# Reading a minibinder's interface with a helix-turn-helix regulator

The starting design is an 89-residue helical minibinder set against a helix-turn-helix transcriptional regulator from Arcobacteraceae.

Target sequence: MQVFIYADNLEIISRWEKILNKKYHTNIISNEEDFYLTENSLLIILASIKAGNKEIMVKKLQKNKNLILILDENPSFSKAKIWLNEEVNGYGNAYMQDLFFNSAVETIISGYSWLSPQIAHELFVNISQNKDNFEKQDDIFSNLTSSEITIAKYLKIGYKNIEISHELNISVNTVKKHIKNIYTKLNVSDRLSLLKLFI

Starting design: MSEEAREVLDLIRESVNYGINYGLRLMELPVGNPLHGLMRYVEKNIDKDSEDYKKLMEIFDKIFDAMERYDQGEITDEEFVEELRKIIS

Modelled complex:
């Protein structure tokens, strides 16, 4: 998969290119026209980029089957939430350690969502405290059985598999099977990706 | 241990210590997600025949095994923290 950099800061572009070129062939996007023509690629975008409405931008890029990693010079959960509501594939620090950056890229290219540890923690805290997000996303959850919905609610609030097993009076292995089925039906690979659906 | 492998190990330690300090129930998100990313990085970028690869993969295996047993209720909070600290020591 090709990797593209779109940023309005030459020092950041140079840094990202130097880090990523050790493992990936990177391309720099210099204008808005080429940005929206990019397809089947990972786009690494500086959060400060002025691209108009973020929702429209993300939808256009994802229509072309692009994966999107947003990097922010001053990351925060409030900023992350805006981007995650648009279903980007990752959010993190523009200055993160070289090897951590490469591992984030590999995570996303492999089909998983990526968040920096602090942002992932704050997402879970925020989601676990919100009442009944299932109602807002009924279309996505329509393929789940009532048991699977119940298990998904426990997963949302951070229950361990043994705790779910006790609540439902079923084996831990049965819980694990249900979780695998939930992930398959929702087209998610892990708990982080599941939690992103509740934003 | 090569410099690259040492950097991976330091990031593993940071992630695990973050989870220990900020809550065991949330361990999967702040620890599991970055650790899977680091494991995938190691699988693609460190020589599979090297001692560094073998050591790092053993560390990942031990952490994920401990997380699984904790999630299944086979070990207590205290046992889980103790195991994690030994693995990353």

The binder's first helix lies across target Leu99, Phe100 and His121. Its second reaches target Lys23, Phe124 and Leu192, and its third meets target Asn161 and Lys176. All structures and outcomes here come from computational prediction and scoring of the interface, not from measurement. Each variant is made from the parent, meaning the best design so far, and every mutation is in the binder.

## 1. Asp77→Ser

Q: Asp77, in helix 4, only grazes target Lys160. What does serine do here?

A: The variant is inferior by the score and is dropped. It has no reliably predicted placement, so contacts cannot explain the result.

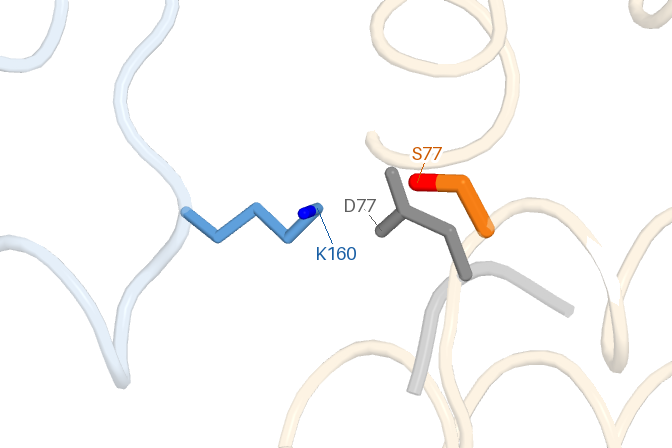
Asp77→Ser near target Lys160, with the old side chain gray, the new one orange and the target blue. Here and below, any dashes link polar atoms that lie close in one sampled model; some don't hold up in repeat predictions, and the text doesn't count them.

## 2. Arg25→Leu

Q: Arg25, in helix 2, hydrogen-bonds to the backbone of target Gly158 and forms a salt bridge with target Glu163. How does leucine compare?

A: By the score it is inferior, so arginine stays. The binder's placement becomes uncertain, plausibly because leucine's side chain cannot hydrogen-bond to this polar patch.

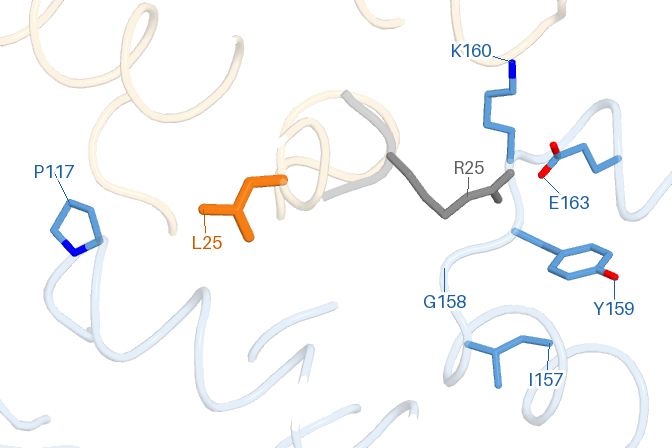
Arg25→Leu, overlaid on the parent's pose, near target Gly158 and Glu163.

## 3. Pro30→Thr

Q: Pro30, in helix 2, brushes target Pro117. What happens with threonine?

A: This variant is far superior by the score and becomes the parent. Thr30 lightly touches target Pro117 and His121, while binder Leu26 gains contact with that histidine and binder Tyr18 loses it. With so little direct contact, the likely benefit is removing proline, which restricts the backbone and interrupts helical hydrogen bonding.

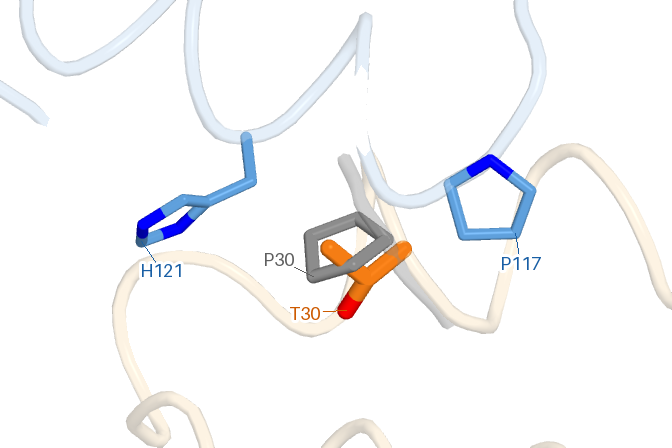
Pro30→Thr beside target Pro117 and His121.

## 4. Gln72→Asp

Q: Gln72, in helix 3, rests against target Val172. How does aspartate fare?

A: It is superior by a wide margin and is carried forward. Asp72 still meets target Val172, adding a hydrogen bond to target Asn161 and a salt bridge with target Lys176. These may help, though a shorter side chain may simply fit better.

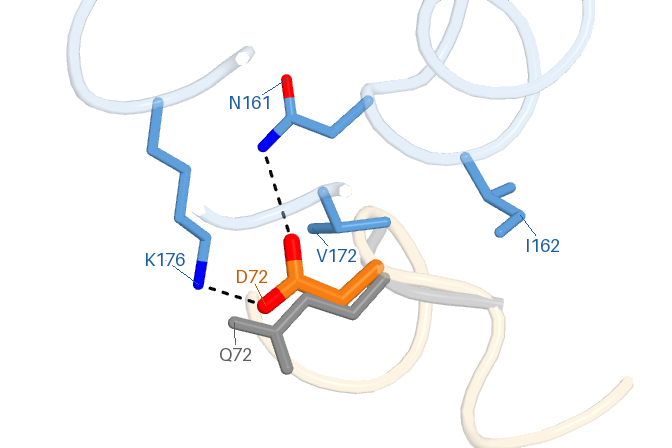
Gln72→Asp among target Asn161, Val172 and Lys176.

## 5. Asp71→Glu

Q: Asp71, in helix 3, touches target Lys160 and hydrogen-bonds with target Asn161 and Ile162. What does a longer acid change?

A: The score is about level, and the parent stays. Glu71 keeps the backbone bonds and gains a salt bridge with target Arg191, but loses the bond to the target's Asn161 side chain. These changes may cancel.

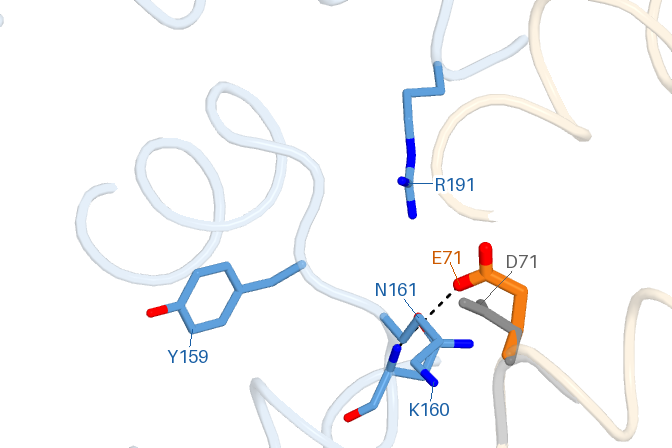
Asp71→Glu with target Lys160, Asn161 and Arg191.

## 6. Glu68→Tyr

Q: Glu68, in helix 3, forms a salt bridge with target Lys176. What if it becomes tyrosine?

A: The result is inferior by the score, so glutamate remains. Tyr68 finds no lasting contact, suggesting that nothing compensates for the lost charge pair.

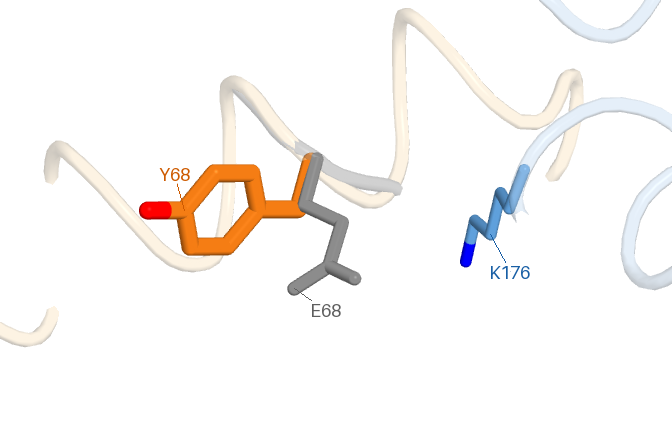
Glu68→Tyr near target Lys176.

## 7. Glu7→Thr

Q: Glu7, in helix 1, skims target Leu99. How does threonine compare?

A: The two are comparable by the score, and Glu7 stays. Thr7 settles against target Leu99 while hydrogen bonds come and go elsewhere. The position seems too peripheral to matter much.

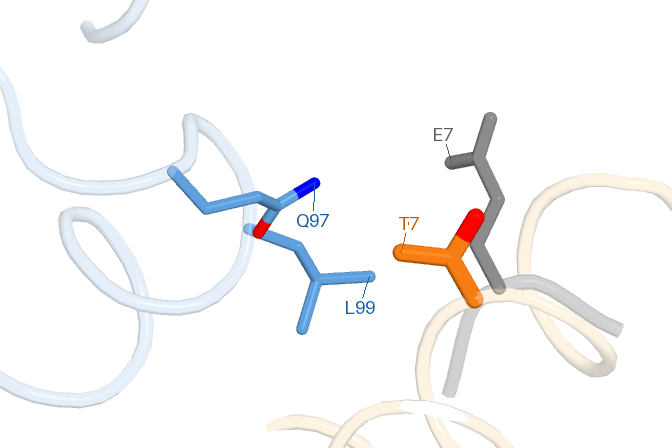
Glu7→Thr near target Gln97 and Leu99.

## 8. Tyr41→Ala and Asp72→Glu

Q: Tyr41, in helix 2, covers target Lys23, Leu99, Asn102 and Glu106, while Asp72 meets target Asn161, Val172 and Lys176. What follows from shortening the first and lengthening the second?

A: The pair is far inferior by the score and is discarded. Ala41 reaches only target Glu106, and Glu72 keeps its salt bridge but loses the bond to target Asn161. Losing the broad aromatic ring is a plausible cause, but neither mutation is tested alone.

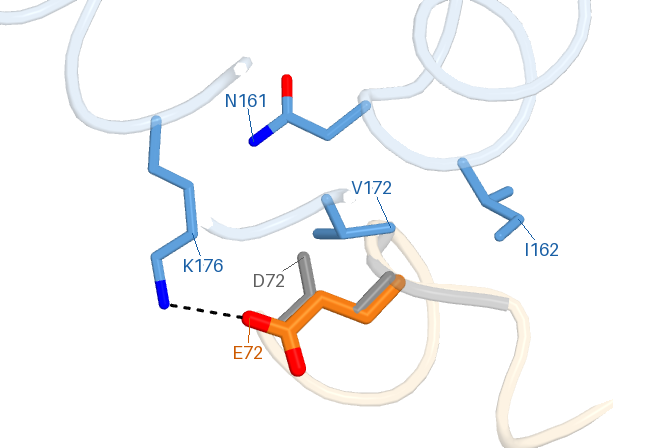
Asp72→Glu among target Asn161, Val172 and Lys176.

## 9. Leu11→Lys

Q: Leu11, in helix 1, nestles against target Leu99 and Phe100. What does lysine bring?

A: The score rates it inferior, and leucine is kept. Lys11 hydrogen-bonds to target Gln97 and still meets target Phe100, but leaves target Leu99. This oily patch probably prefers an uncharged partner.

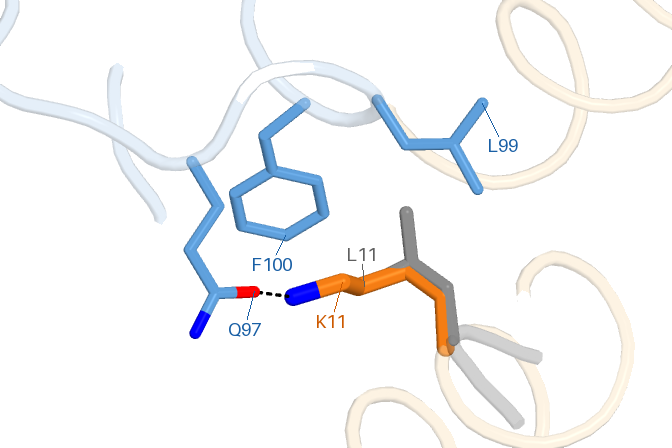
Leu11→Lys with target Gln97, Leu99 and Phe100.

## 10. Ser15→Leu and Tyr22→Thr

Q: In helix 1, Ser15 has no consistent target contact and Tyr22 leans on target His121. How do leucine and threonine do together?

A: They are superior by the score, and both join the parent. Leu15 reaches target Phe100, and Thr22 stays against target His121. Binder Thr30 and Val31 also settle onto target His121 and Pro117 respectively, though some other contacts lapse. Added hydrophobic coverage may help, but neither mutation can be credited separately.

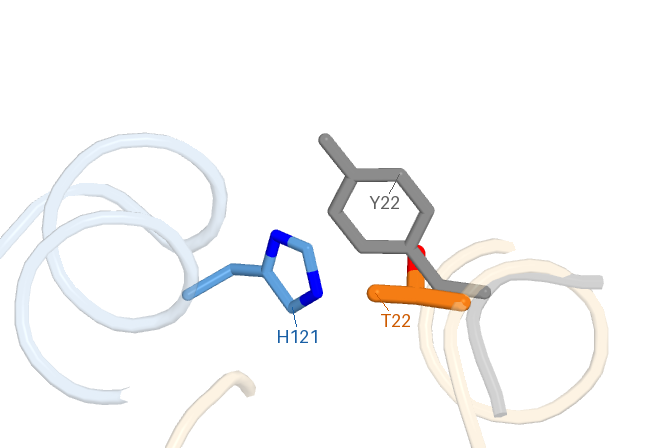
Tyr22→Thr beside target His121.

## 11. Leu15→Ile

Q: Leu15 now lies against target Phe100. How does its isomer behave?

A: Isoleucine is inferior by the score and is set aside. It still touches target Phe100, but binder Tyr18, Thr30 and Val31 lose contacts as others form. Branching closer to the backbone may shift how the helix sits.

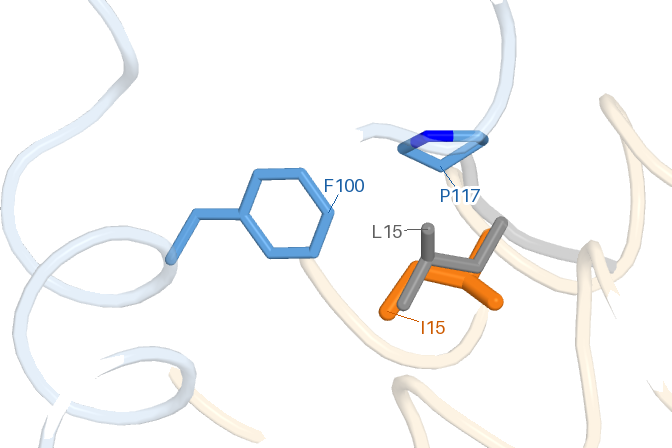
Leu15→Ile with target Phe100 and Pro117.

## 12. Asp71→Thr

Q: Asp71 sits against target Lys160 and Asn161, pairing its backbone with the target's. What does threonine change?

A: The score hardly moves, so aspartate stays. Thr71 loses that packing but keeps the backbone bonds to target Asn161 and Ile162, which appear to matter more than charge.

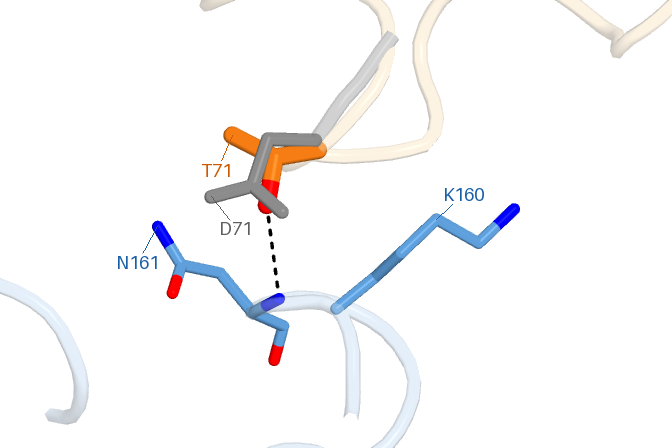
Asp71→Thr beside target Lys160 and Asn161.

## 13. Asp72→Val

Q: Asp72 bonds with target Asn161 and Lys176 and touches target Val172. What happens with nonpolar valine?

A: It roughly ties with the parent, which is retained. The new valine keeps only the contact with target Val172. This suggests that compactness matters more here than the salt bridge.

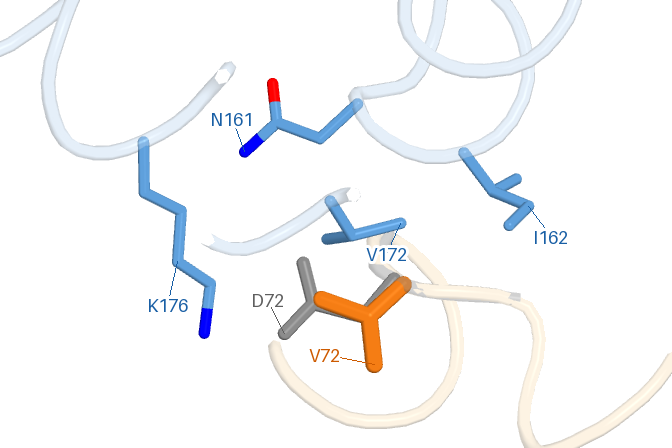
Asp72→Val among target Asn161, Val172 and Lys176.

## 14. Arg25→Asn

Q: Arg25 engages target Gly158 and Glu163. How does asparagine fare?

A: It is about equal by the score, and Arg25 remains. Asn25 gives up the salt bridge but keeps the hydrogen bond to the target's Gly158 backbone. Given leucine's result, that bond looks like the important feature.

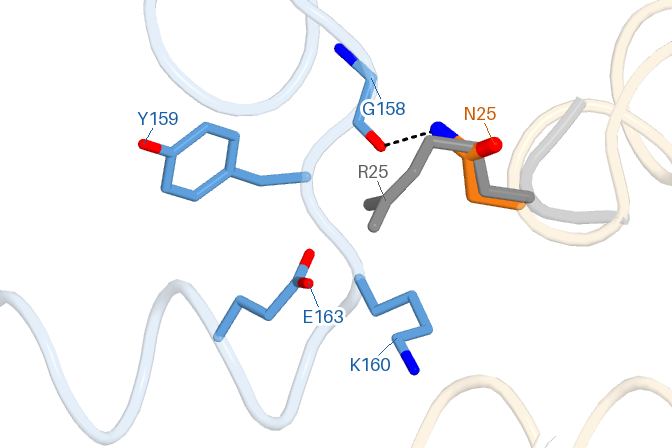
Arg25→Asn near target Gly158 and Glu163.

## 15. Glu7→Leu and Lys44→Glu

Q: Glu7 grazes target Leu99, and Lys44, in helix 2, forms a salt bridge with target Glu106. What comes of changing both?

A: The score is essentially unchanged, and neither mutation is adopted. Leu7 and Glu44 only brush those partners, while binder Arg40 gains a hydrogen bond to target Ser110. The bridge may be dispensable, or its loss may be offset.

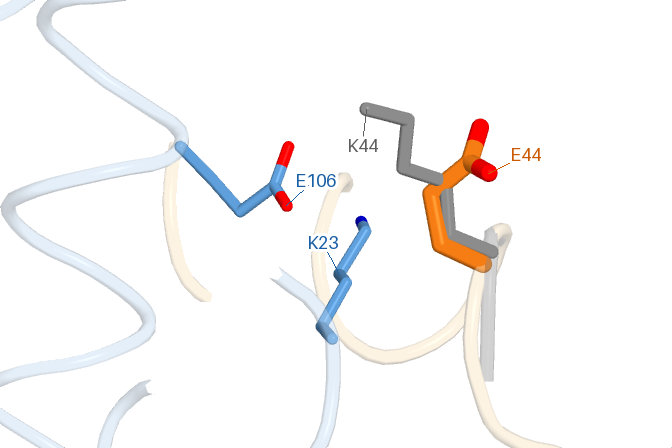
Lys44→Glu near target Lys23 and Glu106.

## 16. Thr30→Ile and Leu38→Phe

Q: In helix 2, Thr30 meets target Pro117 and His121, and Leu38 meets target Leu99 and Ser103. What do larger hydrophobic residues do?

A: The variant scores on a par with the parent, which stands. Phe38 adds contact with target Phe100 and a backbone hydrogen bond to target Ser103, whereas Ile30 merely skims target Pro117. Gains and losses may balance.

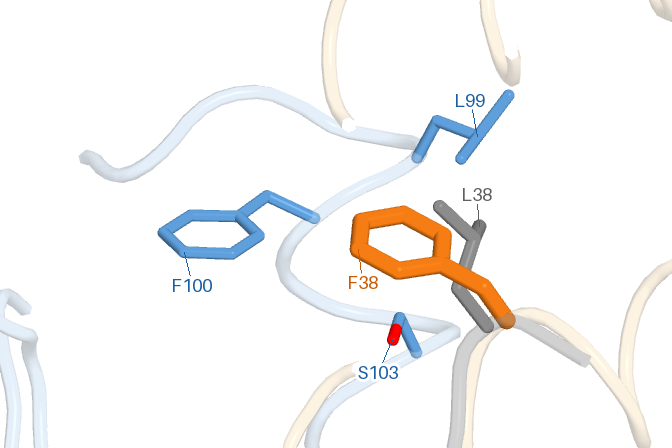
Leu38→Phe with target Leu99, Phe100 and Ser103.

## 17. Leu26→Ile

Q: Leu26, in helix 2, rests on target Phe124. How does isoleucine compare?

A: Neither is clearly superior by the score, so leucine stays. Ile26 meets the same ring, suggesting that either shape fits.

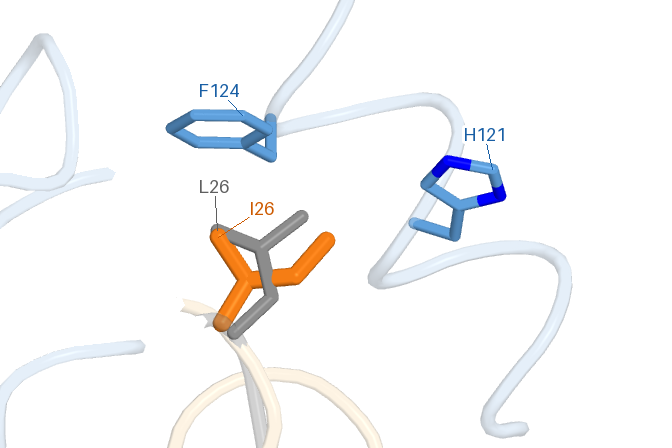
Leu26→Ile beside target His121 and Phe124.

## What this target wants from a binder

The best design is variant 10, far superior to the start by the score and with a confidently predicted interface. It carries Ser15→Leu, Tyr22→Thr, Pro30→Thr and Gln72→Asp.

Final design: MSEEAREVLDLIRELVNYGINTGLRLMELTVGNPLHGLMRYVEKNIDKDSEDYKKLMEIFDKIFDAMERYDDGEITDEEFVEELRKIIS

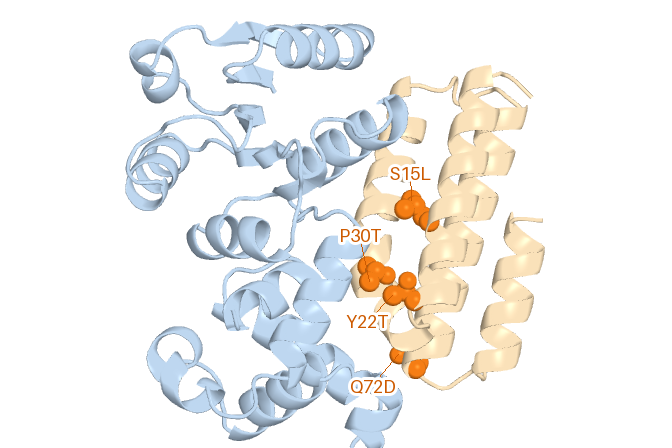
The final complex, with the target pale blue, the binder pale orange and side chains that differ from the start as orange spheres.

The predictions favor hydrophobic coverage of target Leu99 and Phe100, with leucines at binder positions 11 and 15 and probably a large ring at 41. At binder position 26, either leucine or isoleucine suits target Phe124.

On the polar side, they favor a hydrogen-bond donor at binder position 25 for target Gly158, an acid at 68 for target Lys176, and backbone pairing at 71 with target Asn161 and Ile162. Threonine suits binder position 30, and a compact residue, charged or not, suits 72.

In the binder, they argue against proline at 30, glutamine at 72, lysine at 11, isoleucine at 15, leucine at 25 and tyrosine at 68. They also favor aspartate over serine at 77, for reasons the contacts leave open.